A phenylalanine lies among the strands of this ketosteroid isomerase-like protein from Hyphomicrobiales, surrounded by valines and isoleucines. That greasy surface is the site for an 84-residue helical minibinder. Every structure here, and every gain, loss or tie, is computed rather than measured.

Target sequence: MKQWFERMGRVFPKLHIDIEQVEVTGWPWNTTVFVKWRANARLLDGQSSYVNRGVHVFKLRWGKVYSIEEYFDSQAAERSLAIQARAGLDEAAAGPIVS

Starting binder: MSMLEFVIQILESAIDKLRRALRRSSDGSSSNVKAAALMIKWGESLLEYAKKHGDDDDDEEEIISALLNAVRYLSYFYKKVEKQ

The two are predicted to dock like this:
Amino acid sequence: MKQWFERMGRVFPKLHIDIEQVEVTGWPWNTTVFVKWRANARLLDGQSSYVNRGVHVFKLRWGKVYSIEEYFDSQAAERSLAIQARAGLDEAAAGPIVS
Amino acid sequence: MSMLEFVIQILESAIDKLRRALRRSSDGSSSNVKAAALMIKWGESLLEYAKKHGDDDDDEEEIISALLNAVRYLSYFYKKVEKQ
Repeated sequence: MKQWFERMGRVFPKLHIDIEQVEVTGWPWNTTVFVKWRANARLLDGQSSYVNRGVHVFKLRWGKVYSIEEYFDSQAAERSLAIQARAGLDEAAAGPIVS
Repeated sequence: MSMLEFVIQILESAIDKLRRALRRSSDGSSSNVKAAALMIKWGESLLEYAKKHGDDDDDEEEIISALLNAVRYLSYFYKKVEKQ
């Protein structure tokens, strides 16, 4: 659950997330929360920016989260990770981010 | 940014959305408006708790679930207030 966010926090130290929309559907025993977001960060080369957007889908059962699905632009993430890896960040050199 | 921090922002957004809907409401005495105001106060207390105690790994998943459950209640009252 925490691996992607903790890695992103180390790779993009000033990552900013903007929550654009939150929608909730379903019933108390099977609830789905959709979150549309945008992300931006200045990269270590001082000239480039990471820009992304995506959706998180949280599923709850009786008030407890049991599933998290993440959808985002993986090519934008890979391009930005490559730039950070040139700047010497070991975690940016890890494999592609998957949702 | 951690998953907890991300979910905190989600709840903050939901509270702000409901608060704006309450400011637009012309019937401040309706039961839905009163309930929504109480849910905002409860959501704000939950945010304070999560920001203060979110470092405890044993509680993080439970705190995340509580925050998203609060988002569910706030979304419900947003729809009620918006339609009246």

The phenylalanine is the target's Phe58, and the binder's first and third helices meet over it. All mutations are in the binder, each mutant being made from the baseline, the best design so far.

## Mutant 1: Q9R, R72L

Predicted engagement of the target by the Q9R/R72L mutant wanes sharply. In the baseline, binder Gln9 grazes target Ile17 and Ile19 from the first helix, while Arg72 on the third rests against target Val24 and Thr31. The mutant yields no reliable bound structure, so neither mutation can be singled out.

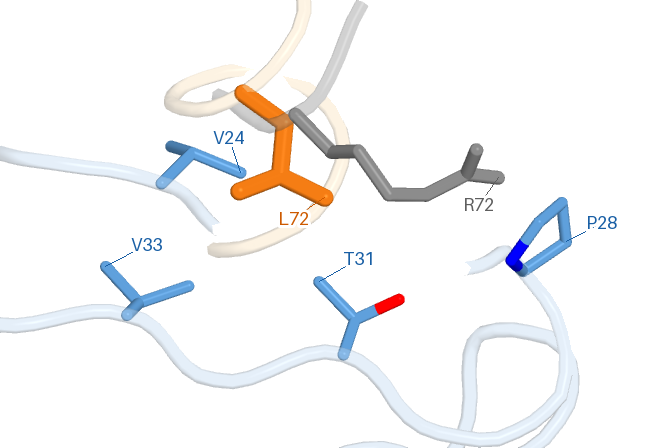
R72L near target Val24, Pro28, Thr31 and Val33, with the old side chain gray, the new one orange and target residues blue. Dashes in these pictures mark polar contacts in a single prediction; the text counts only contacts that most of the models share.

## Mutant 2: M1F, V71R, S75L

With M1F, V71R and S75L, the modelled complex forms far less readily. Binder Met1 originally touches target Ile17, and binder Ser75 touches target Val24. V71R puts a charge near target Val22, Val24 and Val33, which may be costly, but there is no dependable pose to check.

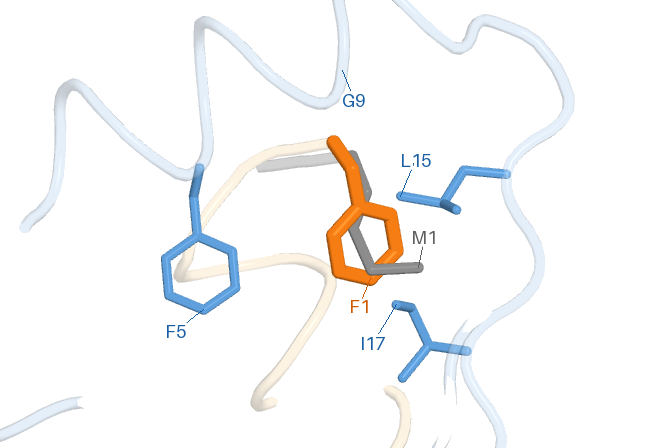
M1F near target Phe5, Gly9, Leu15 and Ile17.

## Mutant 3: Q9F, E60D

Q9F with E60D is expected to weaken the complex. The new ring settles against target Ile17 and Ile19, but the shorter acid at binder position 60 loses its salt bridge to target Lys2. Either that loss or the ring's bulk could be responsible.

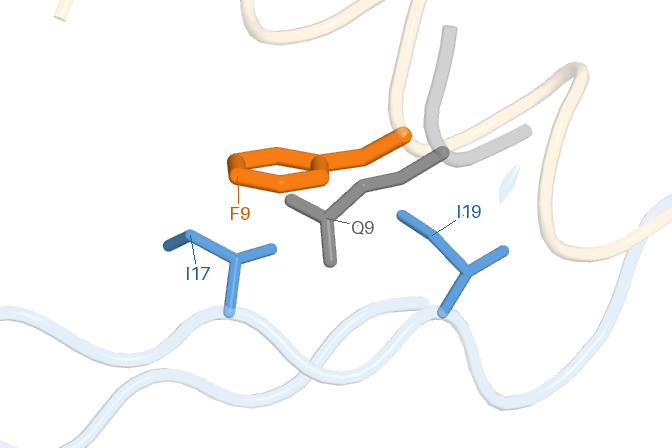
Q9F beside target Ile17 and Ile19.

## Mutant 4: F6W, N69D

Given F6W and N69D, predicted binding drops steeply. Binder Phe6 nestles among target Phe5, Ile17, Ile19, Trp37, His56 and Phe58, where tryptophan may be too large. N69D also adds charge near target Leu60, and the mutant finds no convincing placement.

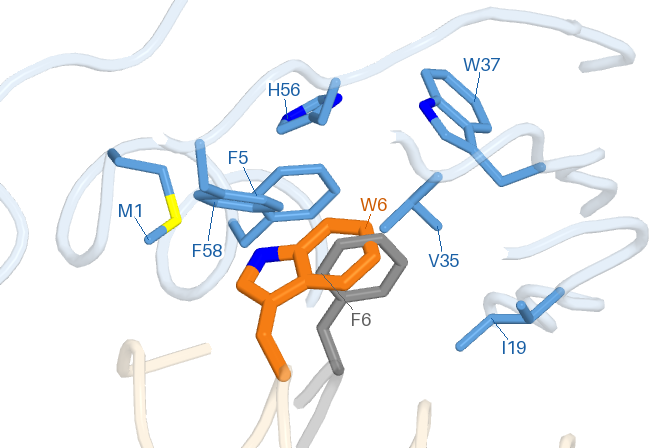
F6W among target Phe5, Ile19, Trp37, His56 and Phe58.

## Mutant 5: I10Y, N69T, R72L

Introduced into the baseline, I10Y, N69T and R72L produce a large loss in computed binding. Binder Ile10 fits against target Ile19, Val22, Val35 and Phe58, a nonpolar patch that may not accommodate tyrosine's ring and hydroxyl. With other mutations present and no trustworthy pose, that remains a guess.

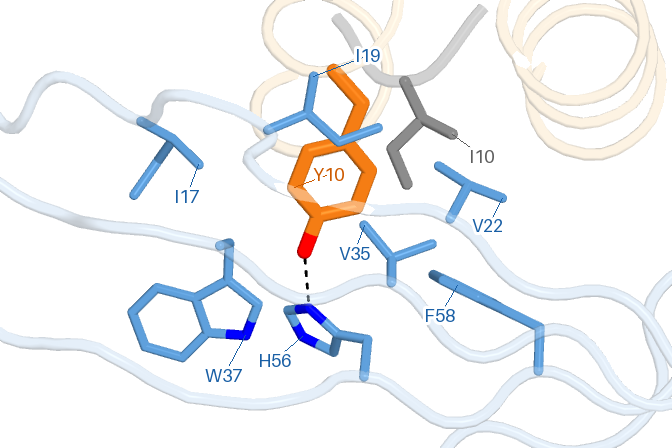
I10Y among target Ile19, Val22, Val35 and Phe58.

## Mutant 6: M3L, Q9R

If the binder takes on M3L and Q9R, its complex is predicted to form less readily. Binder Leu3 keeps methionine's contacts with target Phe58 and Ile68 but no longer reaches Phe5, while the new arginine leans on target Ile17. Binder Phe6 also loses target Phe5, and the salt bridge to target Lys2 disappears, suggesting a looser hold on that end of the site.

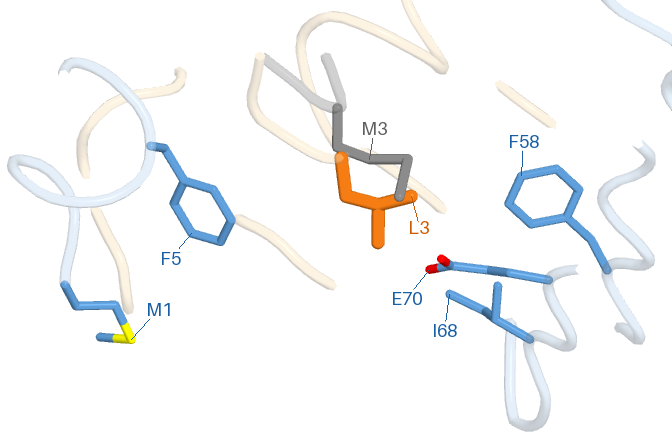
M3L near target Phe5, Phe58 and Ile68.

## Mutant 7: M1Q, S2Q, L68F

Modelled engagement by the M1Q/S2Q/L68F mutant falls off greatly. The glutamines alter the binder's opening loop, and L68F enlarges a third-helix side chain already lying against target Phe58, Leu60 and Val65. Crowding is plausible, though no clear bound arrangement emerges to confirm it.

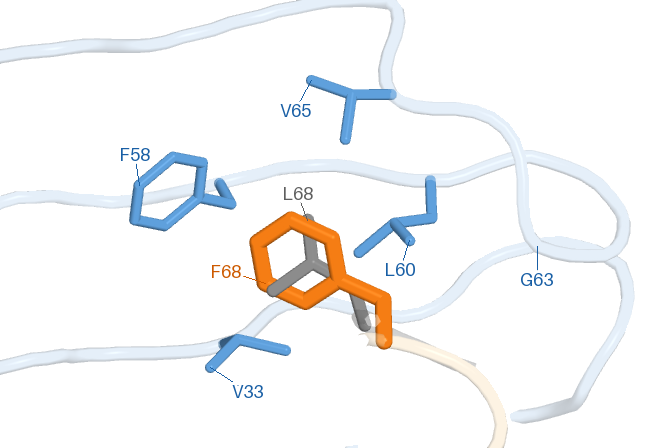
L68F near target Val33, Phe58, Leu60 and Val65.

## Mutant 8: S13A, N69S

With S13A and N69S, the predicted complex forms more readily, and this mutant becomes the baseline. Binder Ala13 keeps serine's contact with target Ile19, offering a nonpolar partner to a nonpolar residue. Binder Ser69 hydrogen-bonds to the backbone of target Gly63, which asparagine only brushed. Either change could help.

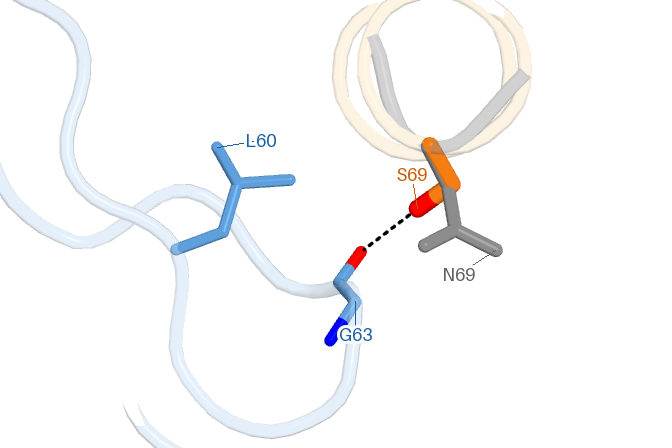
N69S beside target Leu60 and Gly63.

## Mutant 9: I10T, K17Q

I10T with K17Q is expected to weaken the complex greatly. Binder Thr10 still meets target Val22 and Val35 but loses Ile19 and Phe58. Binder position 17 makes only glancing contact before and after, so the smaller, more polar threonine is the likelier cause.

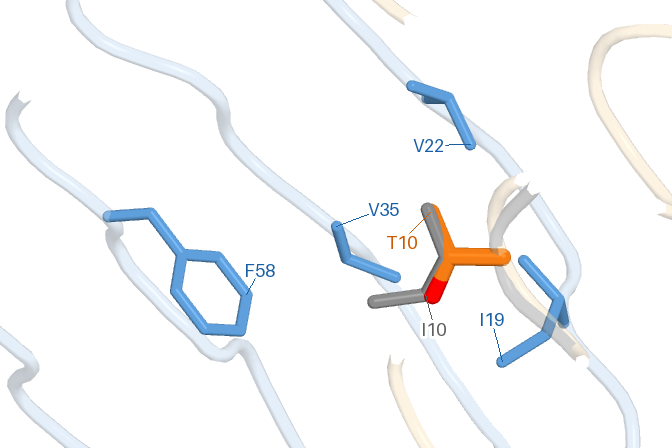
I10T among target Ile19, Val22, Val35 and Phe58.

## Mutant 10: I10S, L68Y

Given I10S and L68Y, computed binding plunges. Both original side chains touch target Phe58. Serine probably leaves a gap and tyrosine may crowd its neighbours, but the mutant has no credible pose of its own.

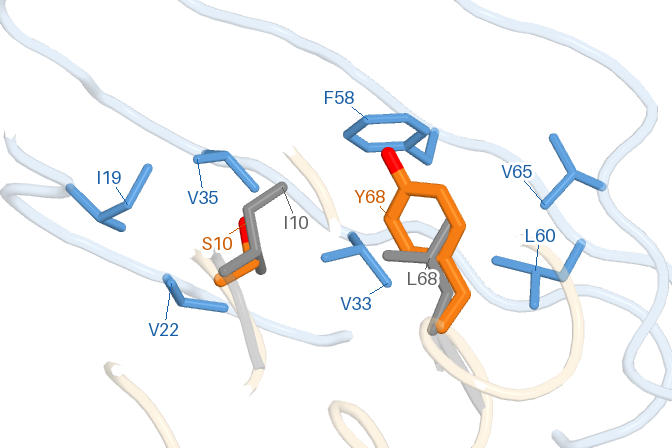
I10S and L68Y laid onto the earlier design's pose, near target Ile19, Val22, Phe58 and Leu60.

## Mutant 11: Q9V, D57E

Added to the baseline, Q9V and D57E produce a large predicted loss in binding. In this baseline, binder Gln9 hydrogen-bonds to the backbone of target Ile17. Valine cannot, though it still touches target Ile19, and binder Ile10 loses target Val22. Valine's poor fit to helices may contribute. D57E removes only a faint contact with target Lys2.

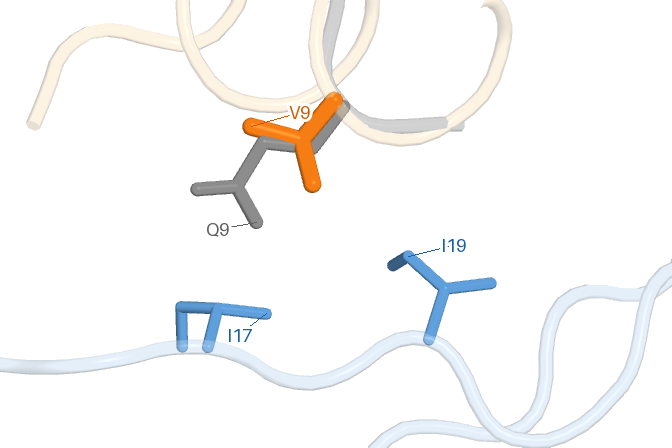
Q9V beside target Ile17 and Ile19.

## Mutant 12: Q9L, S45D, S65N

If the binder takes on Q9L, S45D and S65N, its complex is expected to form more readily, so all three carry forward. Binder Leu9 trades the hydrogen bond for packing against target Ile17 and Ile19, a plausible source of the gain. Binder Asn65, like serine, touches target Lys64 and bonds to the backbone of target Val65, while Asp45 on the binder's second helix makes no lasting contact. The gain comes despite binder Met3 losing target Ile68 and binder Ser69 losing its bond to target Gly63.

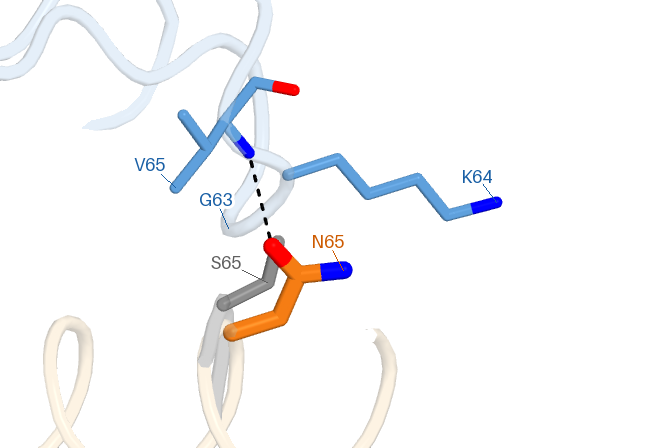
S65N beside target Gly63, Lys64 and Val65.

## Mutant 13: K17Q, Y78R

Predicted engagement by the K17Q/Y78R mutant intensifies, making it the new baseline. Binder Lys17, by now salt-bridged to target Glu23, gives way to a glutamine that rests on target Val22 and hydrogen-bonds to its backbone. Binder Arg78 takes over the salt bridge from a position where tyrosine had no stable contact. The mutations appear complementary, adding a bond while preserving a charge pair.

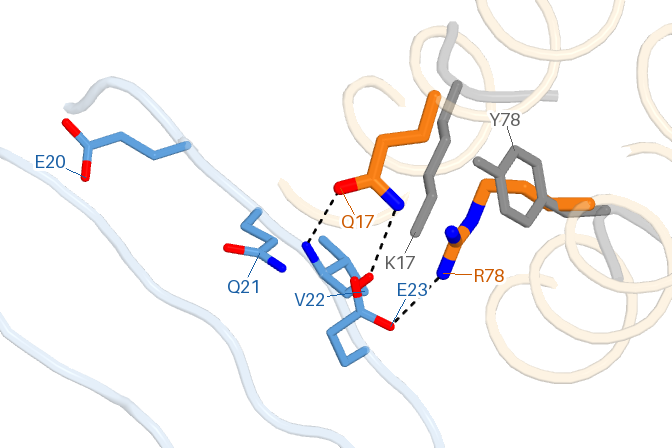
K17Q and Y78R along target Glu20, Gln21, Val22 and Glu23.

## Mutant 14: E60Y, N65Q, L68M

With E60Y, N65Q and L68M, the modelled complex forms much less readily. The tyrosine reaches target Lys2, which the baseline's glutamate no longer holds. The glutamine keeps the backbone bond to target Val65, and the methionine touches target Val33 and Val65 as well as Phe58. These contacts do not explain the decline, but losses elsewhere might: binder Val7 leaves target Phe58, and binder Arg72 leaves target Val24 and Pro28.

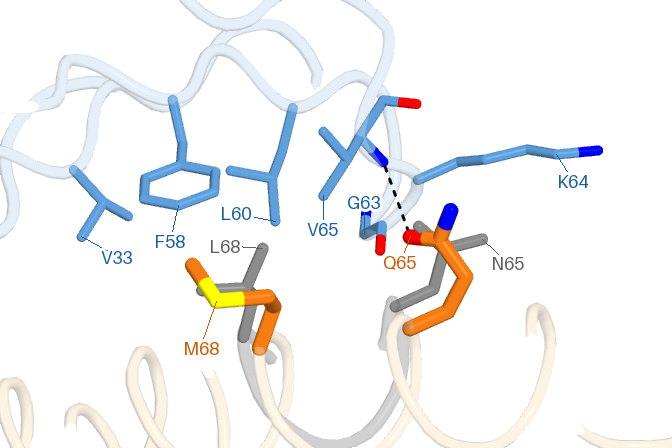
N65Q and L68M near target Val33, Phe58, Lys64 and Val65.

## Mutant 15: F6Y, Q17Y, L68K

F6Y, Q17Y and L68K are expected to weaken the complex severely. They bring a hydroxyl and a charge to positions facing target Phe58, and remove the glutamine bonded to target Val22. Burying polar groups is probably costly here, although no reliable structure shows it.

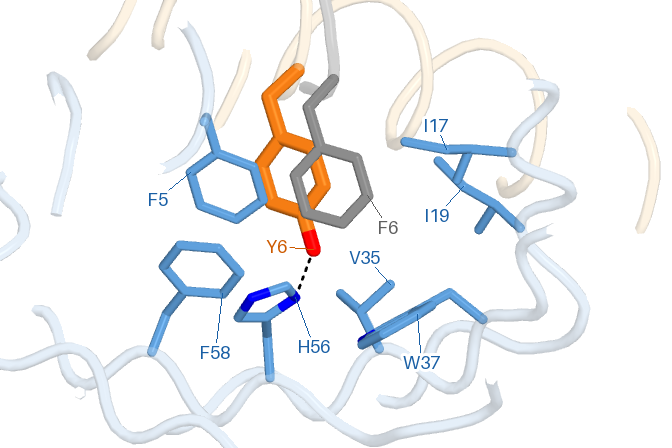
F6Y among target Phe5, Ile17, Ile19, Trp37, His56 and Phe58.

## Mutant 16: D16R, R72V

Given D16R and R72V, predicted binding stays about level, and the baseline stands. Binder Arg16 skims target Ile19, where aspartate had no steady contact. Binder Val72 keeps target Thr31 but loses Val24 and Pro28, and binder Asn65 loses target Gly63. A new bond from binder Arg78 to the backbone of target Val22 may compensate.

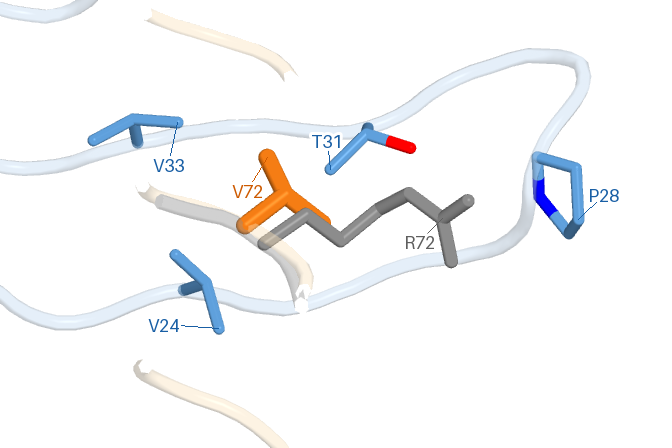
R72V near target Val24, Pro28, Thr31 and Val33.

## What this target wants

The best design is mutant 13, predicted to bind far better than the start. It carries Q9L, S13A, K17Q, S45D, S65N, N69S and Y78R.

Final binder: MSMLEFVILILEAAIDQLRRALRRSSDGSSSNVKAAALMIKWGEDLLEYAKKHGDDDDDEEEIINALLSAVRYLSYFRKKVEKQ

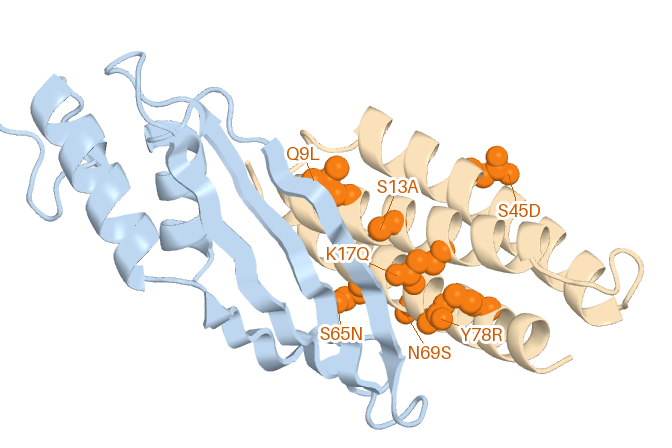
The final complex, with the target pale blue, the binder pale orange and side chains that differ from the start as orange spheres.

The predictions favor a closely fitted hydrophobic core, with binder Met3, Phe6, Val7, Ile10 and Leu68 around target Phe58. Beside it, binder Leu9 and Ala13 cover target Ile19. Mutants with arginine, phenylalanine or valine at binder position 9 all fare worse.

At the rim, they favor polar side chains that reach the target's backbone: binder Gln17, Asn65 and Lys79 bond to target Val22, Val65 and Val24, respectively. Binder Arg78 supplies a positive partner for target Glu23.

The changes to avoid are those that alter size or polarity at binder positions 6, 10 and 68. None was tested alone, but every mutant touching those positions is predicted to bind far worse.